# Designing a minibinder against a bacterial ArsR family regulator

The target is a bacterial DNA-binding transcriptional regulator of the ArsR family.

Target sequence: MHADKQTSTGASHGPADTAPLVELDSPTVELAAEVFGMLADATRVRIVLVLSTGEHAVNDLAEAVGKTPASVSQHLAKLRLARIVATRQEGTRVFYRLINGHARRLVADAIFQAEHSVAGVGGADAIPPHHRNDDARGPVTAGDSDA

Starting binder: GLSYEEMLRIVNSLDDDDDFDDDDFDDDDFADDPDATKFLNEIADVADKNDPYQVFLVFLARVPYIRRSRRKGKKIIRAAKKLFRLYLRQRRYQ

Predicted structure:
């Protein structure tokens, strides 16, 4: 329903500006909240960041994030159950990988948001040093600086 | 097998006398607990290759062994319930 129905193909000026991505009472809203809850742990964020560079075994992840292999193994099990991480077996070795790019993008956006909060009130004029022009969809998008 | 709703009802009824409403996915001190790690990995391993009903059966079969850890067992089961609810909901909408 658009008050000014200028064309029957309202795709050009209909929901593109302000429409929500999904109905507010959609069951996927609660699933999305659970994904955010799964990523609301610094160790799991670090695991996602390391896995963004490729597949890793549990001991490599443990060393990279500064935790015991048992602790990392438990975090990985949670990420597997949440369908963020998958395994691949090679002989007796198990390697972990991100199933797709969504978790990486969520984590990257959260880091960018956190860096804007530290960089100051100006936001748009305080570009975080390690995000300068190296993530095409993250902080460089002109829309993000205006919206 | 059982429907997703029936499996969820049974899972939610486990250890009902525990009224702590910690709904976050924050980790407890049990992150270094080998029983918790083994339990969660076993569930995840089964979930990789089996339908949700088989995962549910494995989950139920392990509860008595985890419960023997007294206080840690209740926390582990509560955390696993949250993860298993997420697992079932995701599979329902796949």

Nothing here is measured in the lab: the structures and the effect of every change come from computational prediction.

## Binder helix 2 and its neighbours

The first mutant combines Ala36Asn, Asn41Gln and Asp48Gln in binder helix 2, and predicted affinity decreases. In the starting design, Asn41 hydrogen-bonds to target Ser73, Asp48 forms a salt bridge with target Arg80, and Ala36 only grazes target Gln74. The mutant cannot be placed reliably, so its contacts are unknown, but neutralising Asp48 is a plausible cost. The starting binder remains the working design.

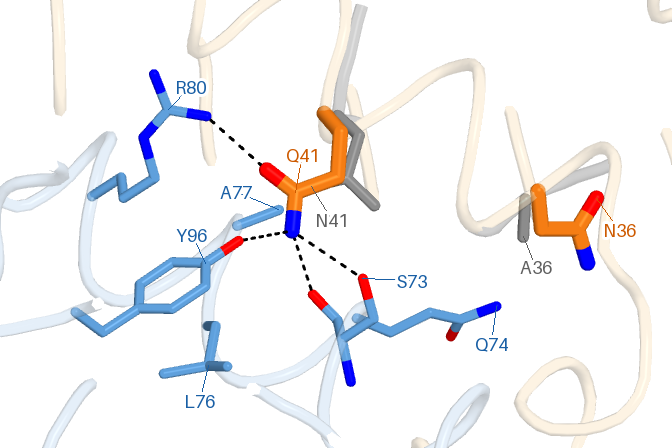
Asn41Gln and Ala36Asn near target Ser73, Gln74 and Arg80, with old side chains gray, new ones orange and target residues blue. These views use one predicted model apiece and draw its polar contacts as dashes; the discussion ignores those that don't recur across predictions.

Leu40Phe, Ala44Leu and Asp45Lys together give a large predicted loss. Originally, Leu40 lies against target Gln74 and Lys78, Ala44 against target Ala77 and Arg80, and Asp45 pairs with that arginine. No dependable binding mode emerges for the mutant. Crowding at position 44 and charge repulsion at 45 could both contribute.

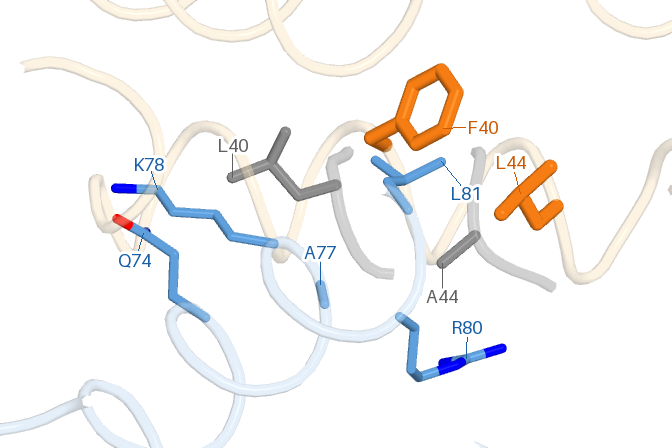
Ala44Leu and Leu40Phe laid onto the earlier pose, with target Gln74, Ala77, Lys78 and Arg80.

With Leu40Asn alone, the design is predicted to bind worse. The leucine's packing against target Gln74 and Lys78 gives way to glancing contact with Gln74 and Ala77. Glutamine and lysine have nonpolar stems beneath their polar tips, which probably suit a hydrophobic partner better than a short amide.

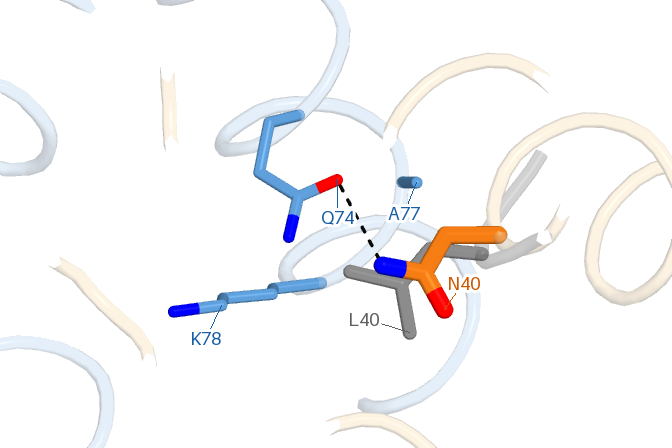
Leu40Asn beside target Gln74, Ala77 and Lys78.

The mutant carrying Asp26Asn, Asp33Glu and Ala44Arg comes out far behind in the prediction. Both aspartates sit in the binder's acidic loop and have little or no target contact. The new arrangement is uncertain, but I suspect Arg44, which would bring bulk and positive charge to a close contact with target Arg80.

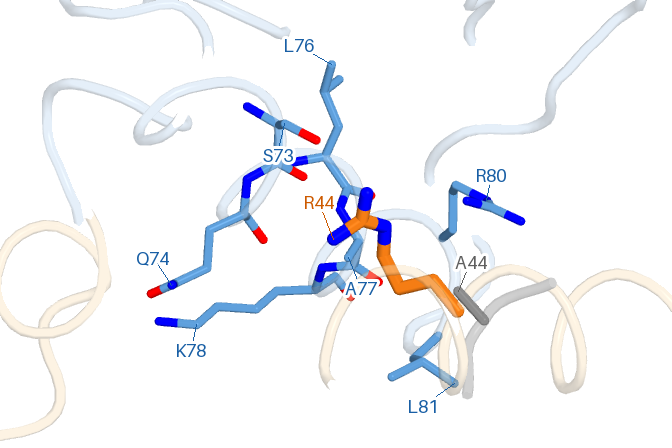
Ala44Arg laid onto the earlier pose, among target Ala77, Lys78, Arg80 and Leu81.

Combining Ala44Thr with Gln90Phe and Arg91Tyr in helix 4 makes the modelled interaction much weaker. Gln90 originally hydrogen-bonds to the backbone of target Ala82, while Arg91 sits near the like-charged target Arg83. Any relief of that repulsion appears to be outweighed, though without a trustworthy complex I cannot say by which change.

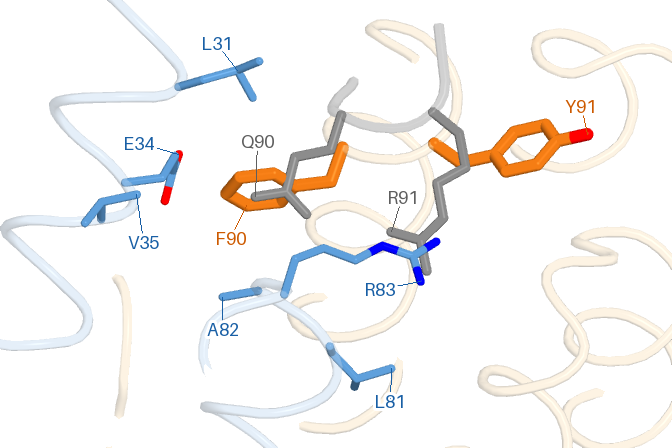
Gln90Phe and Arg91Tyr near target Leu31, Ala82 and Arg83.

## The acidic loop and the helices beside it

Phe25Tyr, still made on the starting binder, leaves predicted affinity about the same. The tyrosine rests against target Gly37, where phenylalanine has no consistent contact. Binder Asp27 loses its salt bridges to target Arg44 and Lys78, while binder Asp26 picks up that lysine. This looks like an even trade, and the change is not kept.

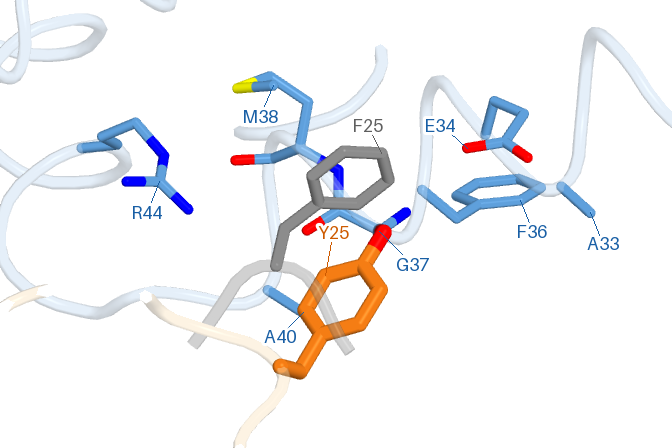
Phe25Tyr near target Gly37, Met38 and Arg44.

Ala31Ile produces a large predicted gain and becomes the working design. Alanine only brushes target Ala70, Ser71 and Gln74, whereas Ile31 makes a backbone hydrogen bond to Gln74. Nearby, binder Phe30 settles against target Ser71, and binder Asp29 gains a backbone hydrogen bond to target Lys78. Binder Asp27 gives up its salt bridges, and Asp29 replaces it near the like-charged target Asp41. The branched side chain may favor a loop shape that fits the target helix better.

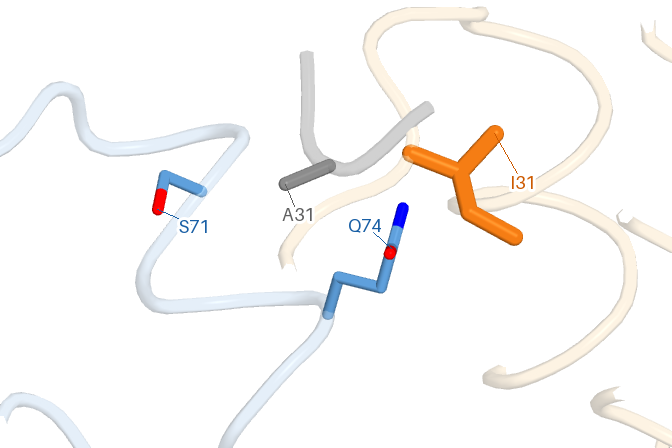
Ala31Ile beside target Ser71 and Gln74.

Adding Asp29Tyr, Thr37Ile and Leu83Arg sharply decreases predicted affinity. In the working design, Asp29 and Thr37 hydrogen-bond to target Lys78 and Gln74 respectively, and Leu83 covers target Lys78 and Leu81. The mutant's placement is unreliable, but losing the threonine hydroxyl and putting arginine beside a lysine are both plausible penalties.

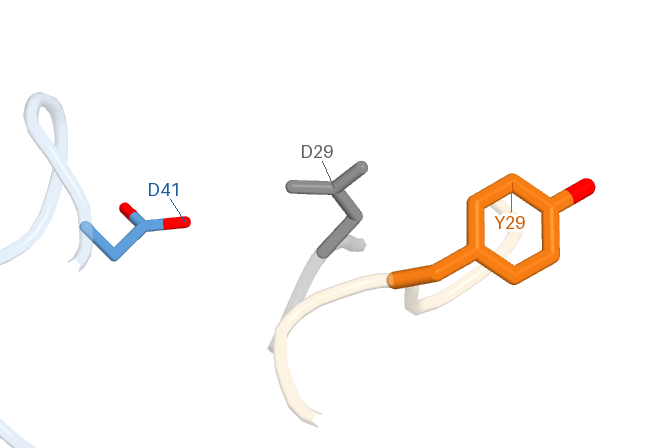
Asp29Tyr laid onto the earlier pose, near target Asp41.

With Asp27Glu, Leu40Phe and Gln90Leu, the mutant comes out ahead in the prediction, and all three join Ile31 in the working design. Glu27 gains a backbone hydrogen bond to target Lys78. Phe40 spans target Gln74 and Lys78, where leucine in this background reaches only Gln74. Leu90 gives up a hydrogen bond but stays against target Ala82 and Arg83.

The binder loop also shifts: Asp29 disengages, Asp28 forms salt bridges with target Arg44 and Lys78, and Phe30 trades its contact with target Ser71 for a backbone hydrogen bond to Gln74. No single change can take the credit, though Phe40 is evidently compatible with this site.

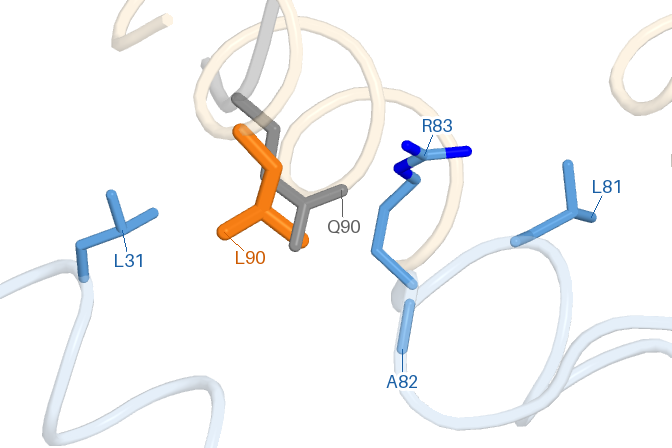
Gln90Leu among target Leu31, Leu81, Ala82 and Arg83.

Glu27Lys, Asp48Ile and Leu90Val weaken the modelled interaction. Position 27 loses its bond to target Lys78, Ile48 cannot reproduce the salt bridge to target Arg80 or the hydrogen bond to Thr87, and the shorter Val90 keeps target Arg83 but loses Ala82. Binder Asp29 also takes over from Asp28 at the target's basic residues. The cost may be spread across all three sites.

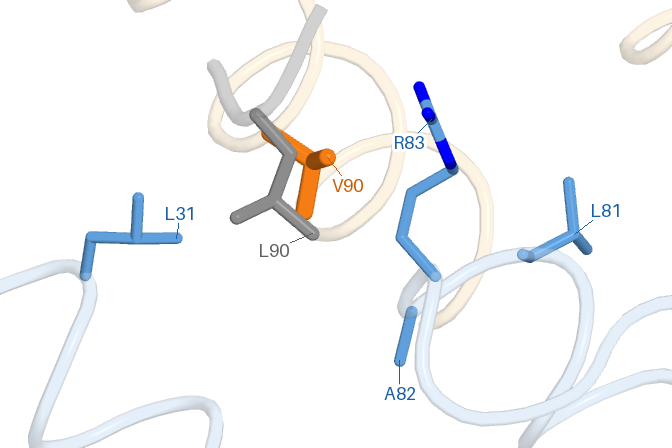
Leu90Val near target Leu31, Ala82 and Arg83.

Asp28Ala, Ile31Ala and Leu60Val come out about level in the prediction and are not carried forward. Position 28 loses its salt bridges, but binder Glu27 now pairs with target Lys78. Ala31 loses the packing that isoleucine by now makes against target Ser71, Gln74 and His75, yet keeps the backbone bond to Gln74, and binder Phe30 leans onto that glutamine. Position 60, in helix 3, has no regular target contact either way. The loop seems able to compensate, so isoleucine's advantage probably depends on its surroundings.

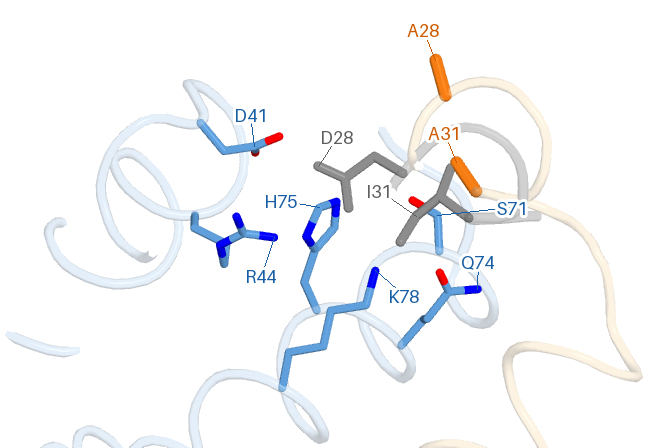
Ile31Ala and Asp28Ala with target Arg44, Ser71, Gln74, His75 and Lys78.

## Around target Arg80 and Leu81

Tyr87Asn, in binder helix 4, makes no appreciable difference to predicted binding. Asparagine preserves the tyrosine's contact with target Leu81 and adds a hydrogen bond to its backbone, while binder Leu83 gains contact with target Met38. The ring appears dispensable, but the working design keeps it.

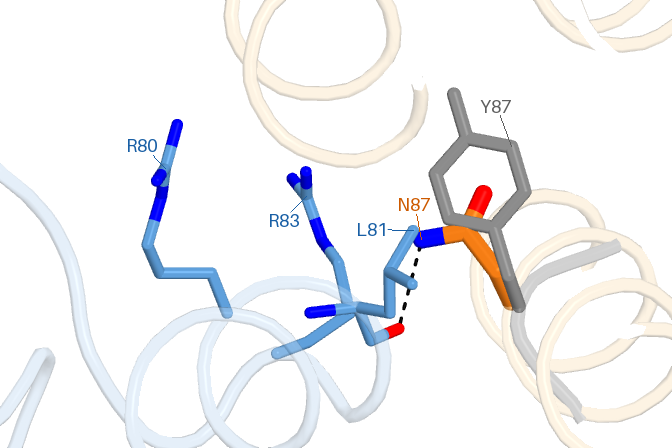
Tyr87Asn beside target Arg80, Leu81 and Arg83.

Predicted affinity after Asp48Glu is essentially unchanged, so aspartate stays. Glutamate retains the salt bridge to target Arg80 and the hydrogen bond to Thr87, adds a bond to the Thr87 backbone, and lies against target Arg80, Ala86 and Thr87. Binder Ala44, however, loses touch with target Leu81. Either acid seems to serve, and extra contacts need not bring a predicted gain.

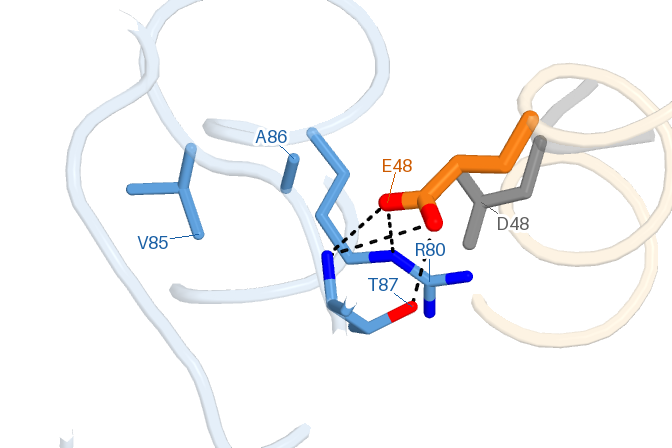
Asp48Glu near target Arg80, Ala86 and Thr87.

## Along the target helix from Ser71 to Ala82

Phe40Leu, Ala44Val and Arg91Met give a predicted loss. Leu40 no longer reaches target Lys78. Val44 still meets target Ala77, Arg80 and Leu81 but loses the backbone hydrogen bond to Arg80. Met91 removes the like-charge pairing with target Arg83, along with most of that contact. In the binder loop, Asp29 engages in place of Glu27 and Asp28. A less snug helix 2 is one possible explanation.

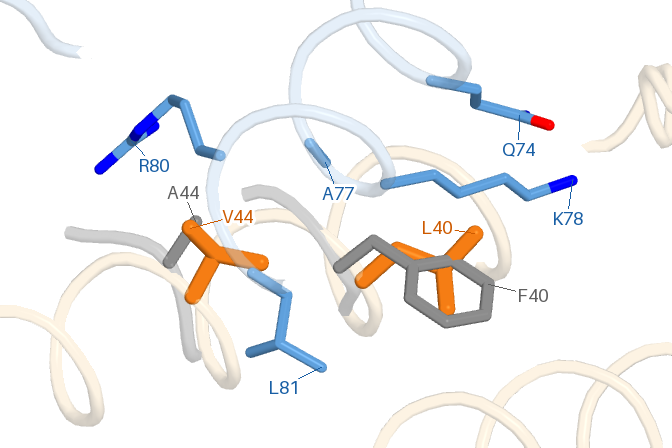
Ala44Val and Phe40Leu against target Gln74, Ala77, Lys78, Arg80 and Leu81.

A mutant with Glu27Asp, Ile31Asp and Phe40Leu is predicted to bind far worse. Asp27 loses the backbone bond to target Lys78, and Asp31 keeps none of isoleucine's contacts with target Ser71, Gln74 and His75. Leu40 still touches target Gln74 and Lys78. Since Asp27 and Leu40 both occur in earlier working designs, I chiefly suspect Asp31, which adds charge to an already acidic loop.

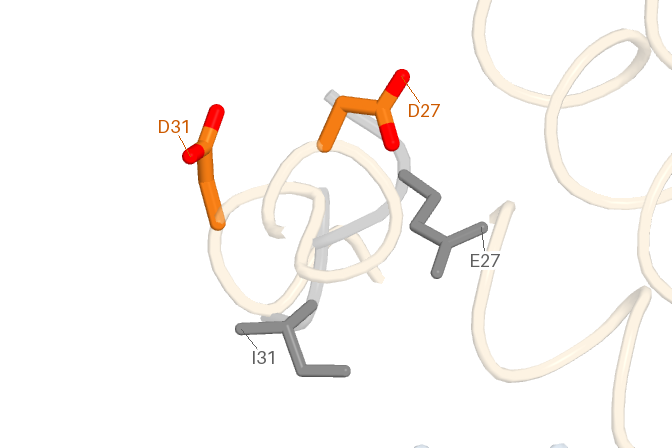
Ile31Asp and Glu27Asp, with the old binder laid onto the new pose and no target residue close enough to draw.

With Phe25Met, Ala44Ile and Leu90Ala, the modelled interaction gets much weaker. Neither residue at position 25 holds a lasting contact. Ile44 stays against the same target residues but loses the backbone bond to Arg80, and Ala90 leaves target Ala82 and Arg83, only skimming Leu31. Binder Glu27 and Asp28 switch to target Lys67 and Thr43. Too much bulk at 44 and too little at 90 is a reasonable reading.

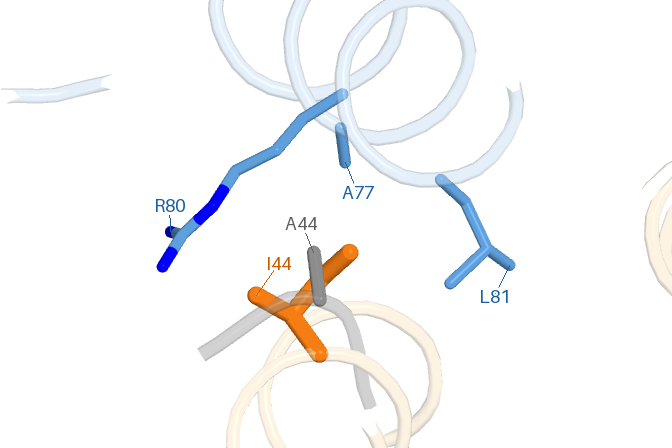
Ala44Ile against target Ala77, Arg80 and Leu81.

## What the target asks of a binder

The best design overall carries Asp27Glu, Ala31Ile, Leu40Phe and Gln90Leu. It is predicted to bind far better than the start, with a confidently modelled interface.

Final binder: GLSYEEMLRIVNSLDDDDDFDDDDFDEDDFIDDPDATKFFNEIADVADKNDPYQVFLVFLARVPYIRRSRRKGKKIIRAAKKLFRLYLRLRRYQ

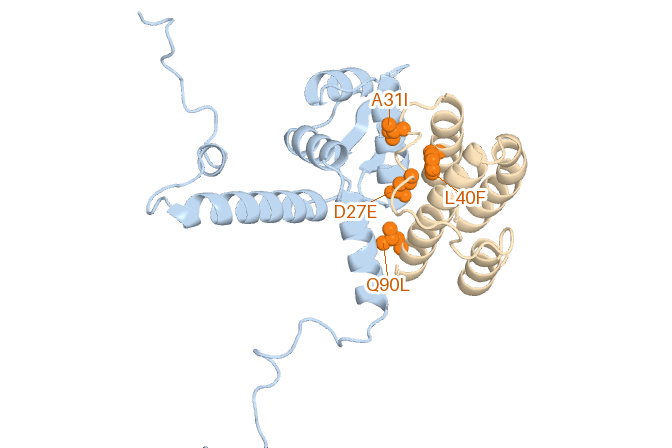
The whole final complex, with the target pale blue, the binder pale orange and side chains that differ from the start as orange spheres.

The predictions favor a binder that gathers around target Gln74, Lys78, Arg80 and Leu81. On binder helix 2, that means a hydrophobic residue at 40, alanine at 44, acids at 45 and 48 facing target Arg80, and hydrogen-bonding side chains at 37 and 41. On helix 4, leucines at 83, 86 and 90 cover the target surface around Leu81 and Ala82, while binder Arg89 pairs with target Glu34. Most of these preferences rest on modelled contacts and combined changes.

In the binder loop, the predictions favor a backbone hydrogen bond from position 31 to target Gln74, with isoleucine the best-supported side chain, although alanine serves in one background. Loop acids can meet target Arg44 and Lys78, but no particular salt bridge appears essential.

They argue against a short polar residue at binder position 40 and, less directly, against an acid at 31, a positive charge at 45 or 83, and removing the acid at 48. Added bulk at 44 is the most consistent warning: it is never tested alone, but every mutant that enlarges this alanine comes out behind in the prediction.